# A nanobody against a Methanomicrobia peptidase A2 domain-containing protein

Target sequence: MGRVFREVKIRSNIGEDEVRALFDTGASRTFIRNDIAKKIGSLVELRRPRIATLGDGENKIKIKEGIFLEISLDDYVISTDADVSDKLAHELIIGASTMQEWGIVVDAESEKVVIKERKTSFELV

Starting nanobody sequence: QVQLVESGGALVQPGGSLRLSCAASGFTLGKRRLRWYRQAPGKEREWVAGMFASDGKTSYEDSVKGRFTISRDDARNTVYLQMNSLKPEDTAVYYCNVFSEDEYWGQGTQVTVSS

Predicted starting complex, target first:
């Protein structure tokens, strides 16, 4: 059970918004709804669209654009590229790859999202 | 049982003004995110104006900035969009959008700006 909702502030190069973010360990990538992405930032058009599968494994969506996001979560600001879609049921879905990069842990029982450690770059071995 | 009902849309001449209302029932507006969207024929629905839940700060799409004002009346449980200096480009169905436990949309109200 890896799904928790939080209200977050997000920002890109044009502006900012308040959105309800779904933290979903069943989604590999981070997704944002098209109307919100257009409000806050410049979209990067993919030359070749990708097919993405949403967290339940049943729904496939075509991804044609991406956007850079900064997401305020408590005292932390995290950043990620996000896939843009007009087919999302949610405003923002934060996926497993973003959570792993930033040390975000989902506790569905307590309905909490915790950042174990602030990370601003990849760790080198 | 949650419902949003827009009203106030009309036919107006360029340069005119309208005030749209969005009455909420089944929940209290309170400190919730409020947005107005519009959809012109043959176009995608686009964001027009918003009010943040956290601090009540307002924001506007560039083409309406300085002409449109979003506001709220908690006693009447209603969101407003004051639209001044209307242009033919503002012709659209206007939708109220509120986040409660889920995202809710009204049915829309038609604004037509025509000479």
């Amino acid at each position: 059970m890896g799904r928790v909702f939080r209200e977050v502030k997000i920002r890109s190069n044009i502006g900012e918004d308040e959105v309800r973010a779904l933290f979903d360990t069943g989604a590999s990538r981070t997704f944002i709804r098209n109307d919100i992405a257009k409000k806050i930032g410049s979209l990067v058009e993919l030359r070749r669209p990708r097919i993405a599968t949403l967290g339940d494994g049943e729904n496939k969506i075509k991804i044609k654009e991406g956007i850079f996001l900064e997401i305020s979560l408590d005292d932390y600001v995290i950043s990620t590229d996000a896939d843009v879609s007009d087919k999302l049921a949610h405003e923002l879905i934060i996926g497993a790859s973003t959570m792993q990069e930033w040390g975000i842990v989902v506790d569905a029982e307590s309905e909490k999202v915790v950042i174990k450690e602030r990370k601003t770059s990849f760790e080198l071995v | 049982q949650v419902q949003l009902v827009e009203s106030g849309g009309a036919l107006v001449q360029p340069g005119g003004s309208l005030r749209l209302s969005c009455a909420a029932s089944g929940f209290t507006l309170g400190k919730r995110r409020l947005r107005w969207y519009r959809q012109a024929p043959g176009k995608e629905r686009e964001w027009v104006a918003g009010m943040f839940a956290s601090d009540g700060k307002t924001s506007y799409e560039d083409s309406v900035k300085g002409r449109f004002t979003i506001s709220r009346d908690d006693a009447r449980n209603t969101v407003y969009l004051q639209m001044n200096s209307l242009k033919p480009e503002d012709t659209a169905v206007y939708y109220c959008n509120v986040f409660s436990e889920d995202e809710y949309w009204g049915q829309g109200t038609q604004v037509t700006v025509s000479s």

The site on this peptidase A2 domain-containing protein includes a strand from Asp17 to Arg20, another bearing Arg33, a helix with Asp35, Lys38 and Lys39, and a loop carrying Glu91. The binder's three variable loops, CDR1 to CDR3, meet the strands and Glu91, while its framework residues Tyr37, Glu44 and Trp47 meet the helix. Numbering is sequential along each chain, not by an antibody scheme.

All structures and binding effects here are computed, not measured. Each mutant is built from, and compared with, the best design so far, called the reference.

## CDR1 and CDR3 around target Glu91

R35G raises a flag for a possible large loss of predicted affinity. Binder Arg35 forms salt bridges with target Asp17 and Glu91 and hydrogen-bonds to the backbone of target Glu18. Glycine has no side chain to tie these together, which probably explains why the mutant cannot be placed reliably on the target.

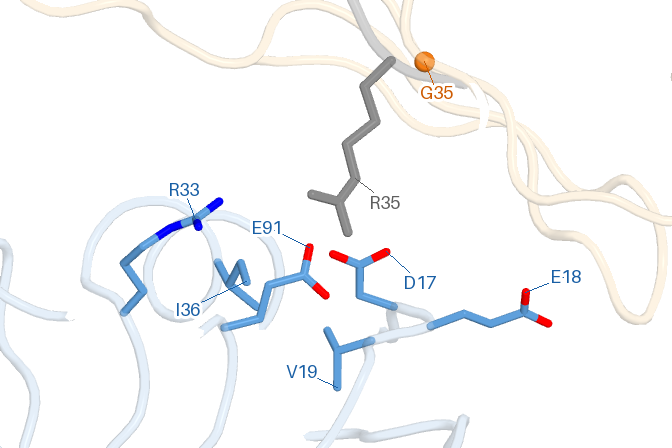
R35G beside target Asp17, Glu18 and Glu91, with the old side chain gray, the new residue orange and the target blue. In every panel, a dashed line is a polar contact in that particular model; the text counts only contacts that most of the models share.

F99M is likely an improvement in predicted binding, and it becomes the reference. Like the phenylalanine, binder Met99 rests against target Arg20 and Glu91. Binder Ser100 gains a backbone hydrogen bond to target Arg20, while binder Arg33 loses its contacts with target Glu7 and Val19. A flexible methionine may fit these charged side chains better than a rigid ring, letting CDR3 settle.

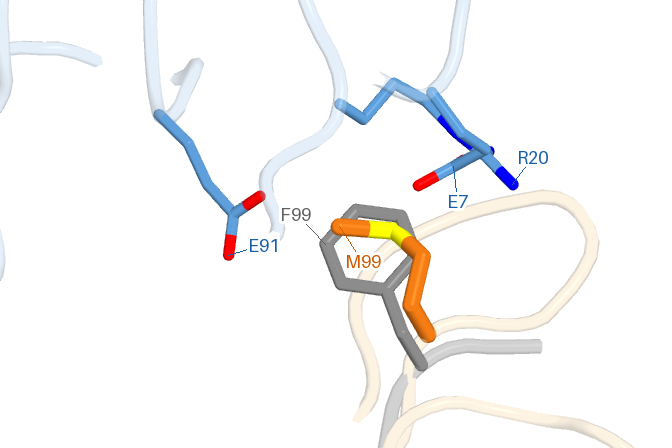
F99M beside target Glu7, Arg20 and Glu91.

R33N modifies the binder next, and its computed affinity falls sharply. Binder Arg33 lies against target Glu18, hydrogen-bonds to its backbone and pairs with target Glu91. Asparagine is neutral and presumably too short to span these partners, and no dependable binding arrangement emerges.

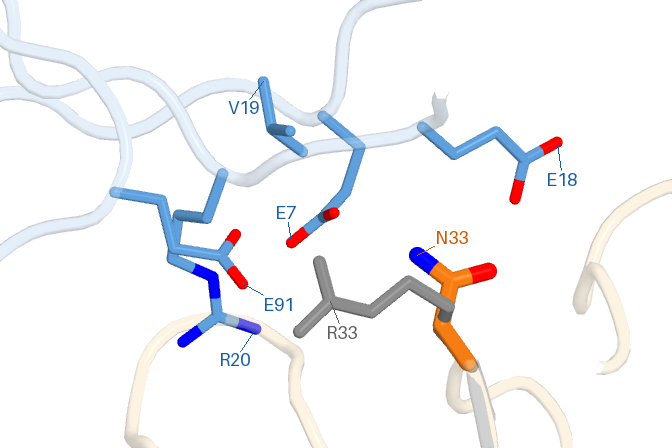
R33N overlaid on the reference pose, near target Glu18, Val19 and Glu91.

With R33G in place, the binder is predicted to fall far short of the reference. The side chain that reaches target Glu18 and Glu91 is gone, and the pose is again uncertain. Since neither a polar replacement nor a minimal one serves, arginine's length and charge seem to matter.

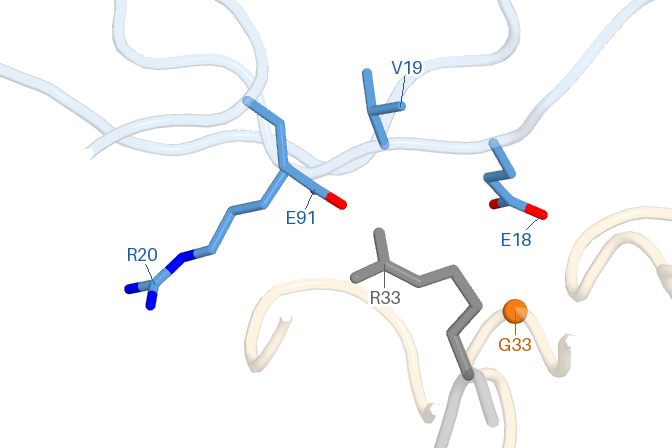
R33G beside target Glu18, Val19, Arg20 and Glu91.

## The loops along target Asp17 to Arg20

The prediction for F52I+S54Y+E101D flags a possible steep drop in affinity. In the reference, binder Phe52 covers target Asp17 and Glu18, Ser54 hydrogen-bonds to that glutamate, and the Glu101 backbone bonds to target Arg20. The mutant has no trustworthy pose. Tyrosine may be too bulky for serine's place, but this mutant cannot separate the three effects.

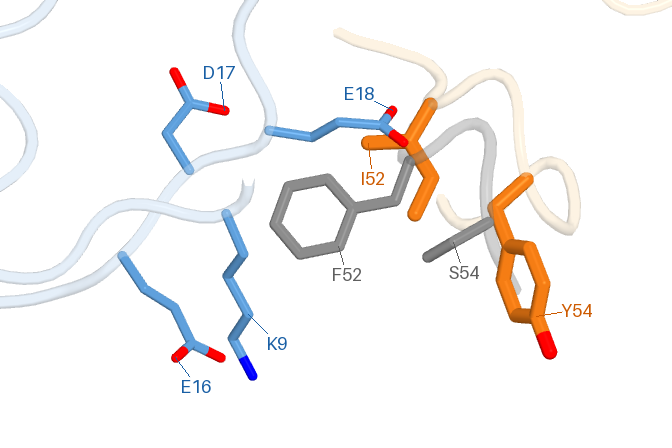
F52I and S54Y near target Glu16, Asp17 and Glu18.

S100A+D102E is likely a step up in modelled affinity, and both mutations are carried forward. Binder Ala100 keeps serine's backbone hydrogen bond to target Arg20, an interaction that needs no hydroxyl. Binder residue 102 only grazes that arginine, before and after. The contacts do not explain the gain.

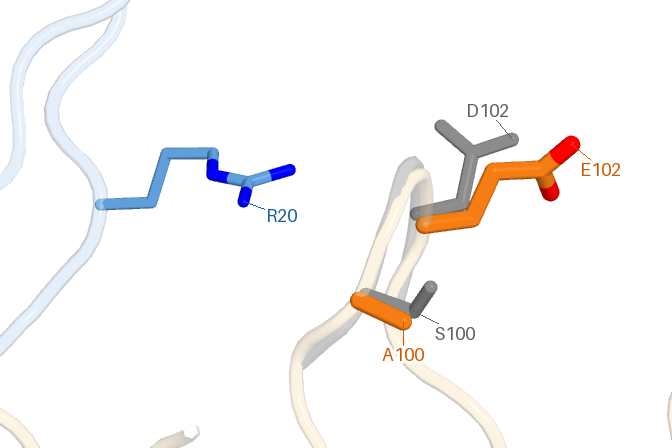
S100A and D102E beside target Arg20.

Through R35M+F52L, the binder's predicted affinity falls a long way. Binder Met35 leans on target Lys39 instead of bridging target Asp17 and Glu91, and binder Leu52 keeps target Asp17 and Glu18 but misses Glu16. Binder Arg33 picks up a salt bridge to Asp17, while Ala100 loses its bond to target Arg20. The missing charge at 35 is a plausible cause, given R35G, though leucine may contribute.

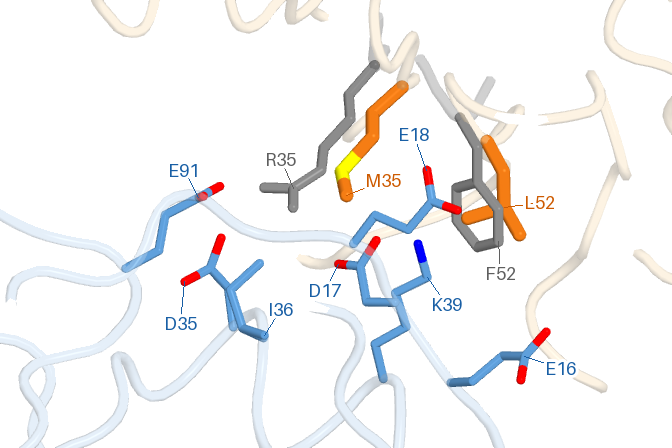
R35M and F52L near target Asp17, Glu18, Lys39 and Glu91.

Carrying L29F+L34T+M99F, the binder is expected to underperform the reference. Binder positions 29 and 34 make no lasting target contact in either form. Phe99 sits against target Arg20 and Glu91 as methionine does, and binder Arg33 regains target Glu7 and Val19. Undoing F99M could account for the decline, although the other mutations might disturb CDR1's shape.

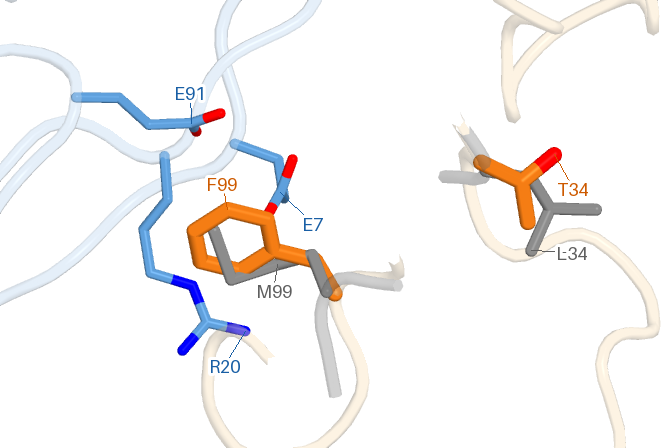
M99F and L34T with target Glu7, Arg20 and Glu91.

F52H+S54I is flagged for a possible major loss of computed affinity. Binder Phe52 spans target Glu16 to Glu18, whereas histidine meets only Glu18. Binder Ile54 hardly reaches that glutamate, giving up both of serine's hydrogen bonds. Either change could loosen CDR2's hold on the strand.

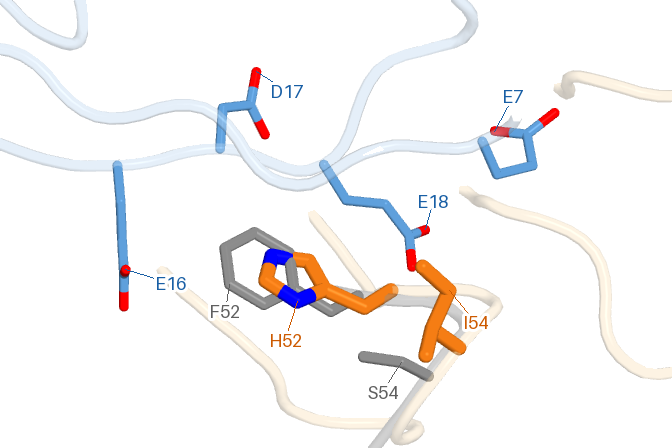
F52H and S54I near target Glu16, Asp17 and Glu18.

## The CDR3 acids

E101D is likely a wash for predicted binding, so the reference stays. Binder residue 101 hydrogen-bonds to target Arg20 through its backbone in both versions, which may be why a shorter side chain matters so little.

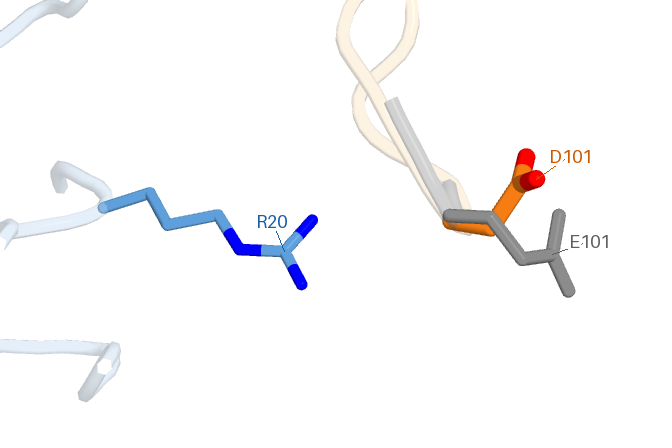
E101D beside target Arg20.

E103D makes the same substitution two residues along, and modelled affinity falls steeply. Binder Glu103 forms a salt bridge with target Arg33 while sitting near the negative target Glu91. Aspartate, one carbon shorter, loses the attraction but keeps the unfavorable neighbor. Binder Tyr37 also stops packing against target Asp35, and binder Glu44 loses its bridge to target Lys38. Here the side chain itself makes the contact, so reach appears important.

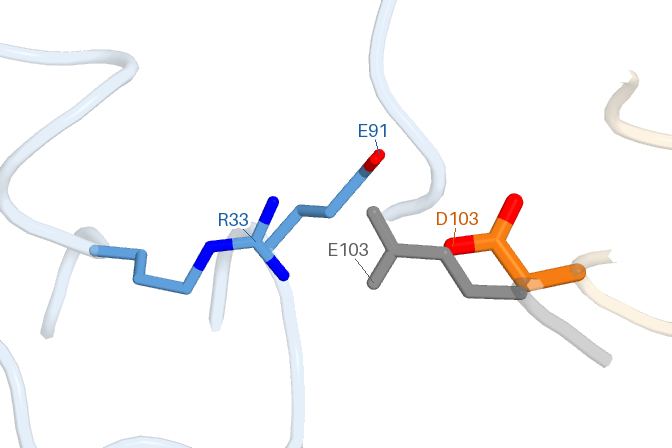
E103D with target Arg33 and Glu91.

## CDR2 and the framework

With F52R+A100S+E102D in place, the binder is predicted to roughly match the reference, which is retained. Binder Arg52 touches only Glu18 of phenylalanine's three target partners. Binder Ser100 keeps the backbone bond to target Arg20, and Asp102 drifts out of contact. Target Asp35 trades a hydrogen bond from binder Tyr37 for a salt bridge with binder Arg45, and binder Ala53 loses its bond to Glu18. Two of these mutations undo an earlier gain, so F52R may be compensating.

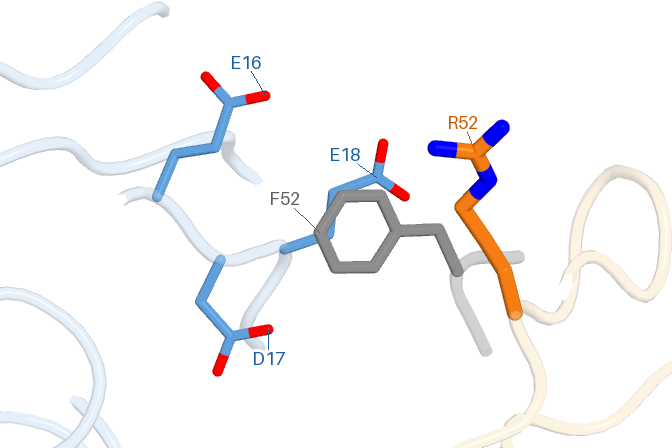
F52R beside target Glu16, Asp17 and Glu18.

F52E+T58I+E101D earns a flag for a possible gain in predicted affinity and becomes the reference. Binder Glu52 replaces ring packing with a negative charge near target Asp17 and Glu18, normally a liability. Binder residue 58 still has no steady target contact, and Asp101 keeps the backbone bond to target Arg20.

The binder's Arg45 again bridges to target Asp35, and its Arg35 no longer sits close to target Arg33, though Arg45 now does. The Tyr37 and Ala53 hydrogen bonds are lost. The previous mutant shows these same shifts without a net gain, so the contacts leave the result unexplained, and no single mutation can take credit.

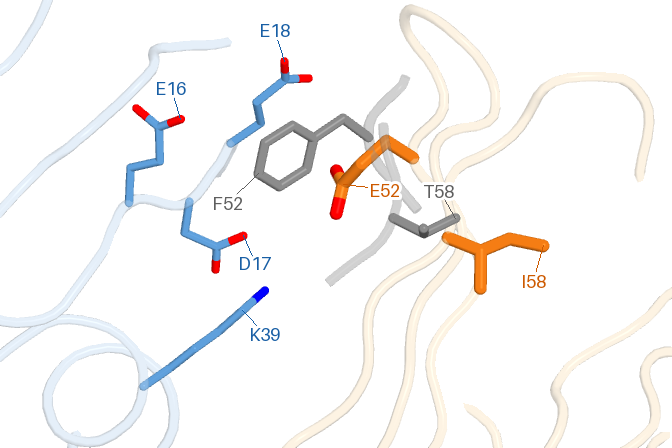
F52E and T58I with target Glu16, Asp17, Glu18 and Lys39.

## Across the target strand and Glu91

When R35N modifies the binder, its expected affinity drops drastically. Asparagine cannot reproduce binder Arg35's salt bridges to target Asp17 and Glu91, and no convincing pose is found. Together with the glycine and methionine mutants, this suggests that the position needs a long, positive side chain, even with target Lys39 nearby.

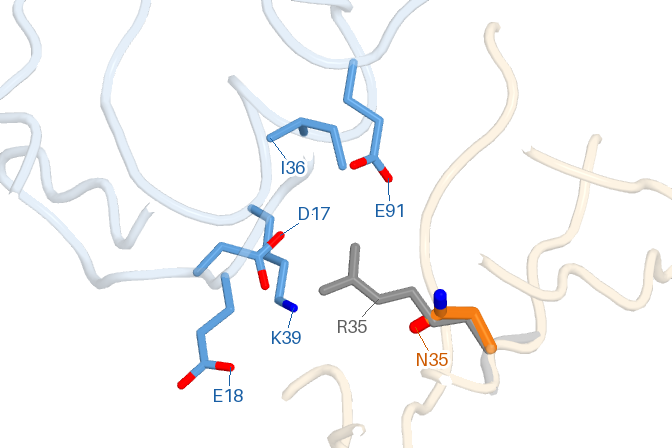
R35N overlaid on the reference pose, near target Asp17, Glu18, Lys39 and Glu91.

With S54K+M99F+D101P, the binder is computed to trail the reference by a wide margin. Binder Lys54 scarcely meets target Glu18 despite their opposite charges, and serine's hydrogen bond disappears. Phe99 preserves the packing against target Arg20 and Glu91. Binder Pro101 keeps its backbone bond to Arg20, but Ala100 does not. Damage in either loop could be responsible.

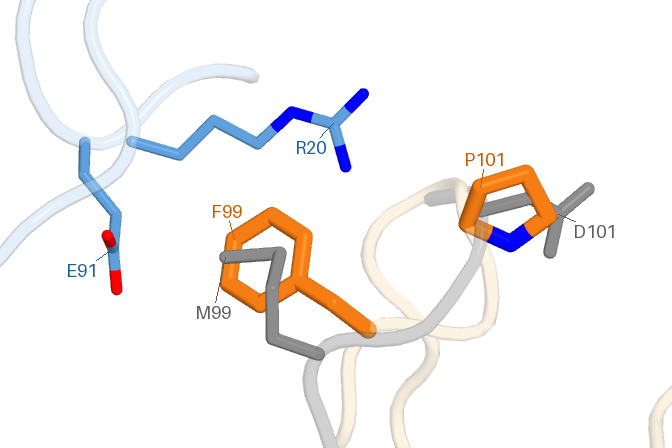
M99F and D101P beside target Arg20 and Glu91.

M99D draws a flag for a possible severe loss of modelled affinity. Binder Met99 offers a nonpolar surface to target Arg20 and Glu91, whereas the aspartate mutant cannot be positioned with confidence. Although an acid might pair with Arg20, it probably sacrifices packing and repels Glu91.

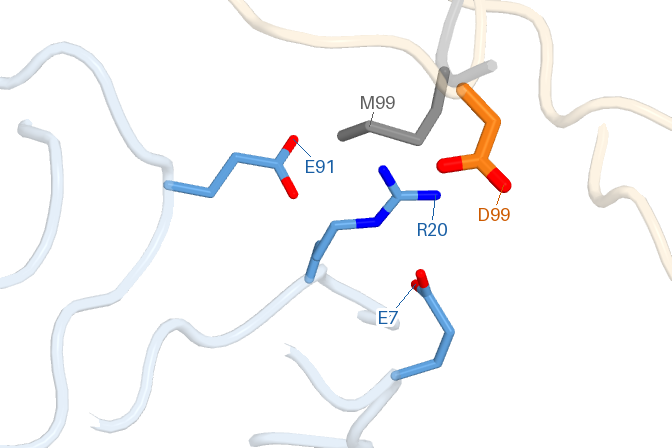
M99D overlaid on the reference pose, near target Glu7, Arg20 and Glu91.

E52Y+S54R is likely a large setback for predicted binding. Binder Tyr52 removes a close approach of like charges, lies against target Asp17 and hydrogen-bonds to the backbone of target Glu16. The binder's Tyr37 and Ala53 hydrogen bonds also return. However, its Arg54 only brushes target Glu18, its Arg45 loses target Asp35, and its Arg35 is again near target Arg33. These costs may outweigh the added contacts.

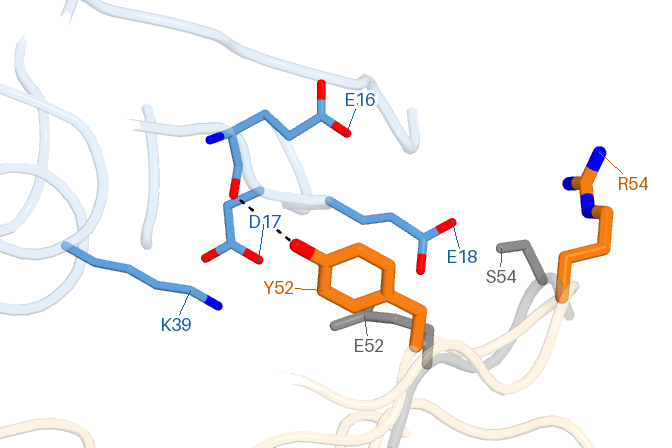
E52Y and S54R near target Glu16, Asp17 and Glu18.

## The whole interface

The best design overall carries F52E+T58I+F99M+S100A+E101D+D102E and is predicted to bind far better than the starting nanobody. Its confidently modelled interface also includes a salt bridge from binder Glu102 to target Arg3.

Final sequence: QVQLVESGGALVQPGGSLRLSCAASGFTLGKRRLRWYRQAPGKEREWVAGMEASDGKISYEDSVKGRFTISRDDARNTVYLQMNSLKPEDTAVYYCNVMADEEYWGQGTQVTVSS

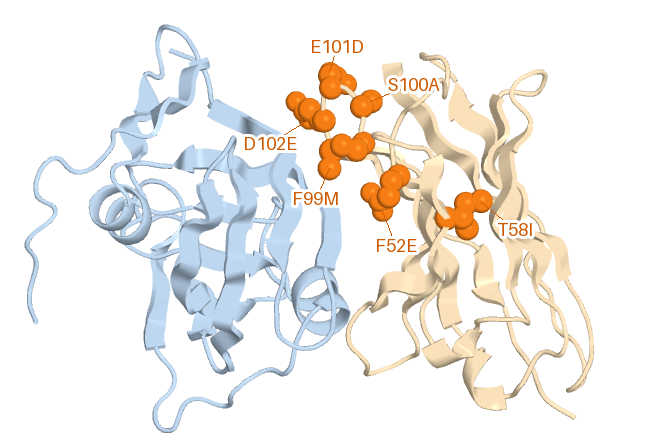
The final complex, with the target pale blue, the binder pale orange and side chains that differ from the start as orange spheres.

The predictions favor a binder whose long, charged side chains reach specific partners: Arg33 and Arg35 for the target's acidic Asp17 and Glu91 patch, and Glu103 for target Arg33. At binder position 99 they prefer flexible, nonpolar methionine to phenylalanine, and strongly to aspartate. They also appear to favor a small hydrogen-bonding serine at 54, facing target Glu18. Every mutant with a larger residue there fares much worse, though each carries other mutations too.

Binder positions 100 and 101 hold target Arg20 through the backbone and accept conservative changes. Position 52 can accommodate either charge in the combinations tried, but is never tested alone. Against the target helix, the favored design uses framework Tyr37 and Trp47 for packing and Glu44 and Arg45 for salt bridges. The predictions argue against replacing either CDR1 arginine, shortening Glu103, putting aspartate at 99 or adding bulk at 54.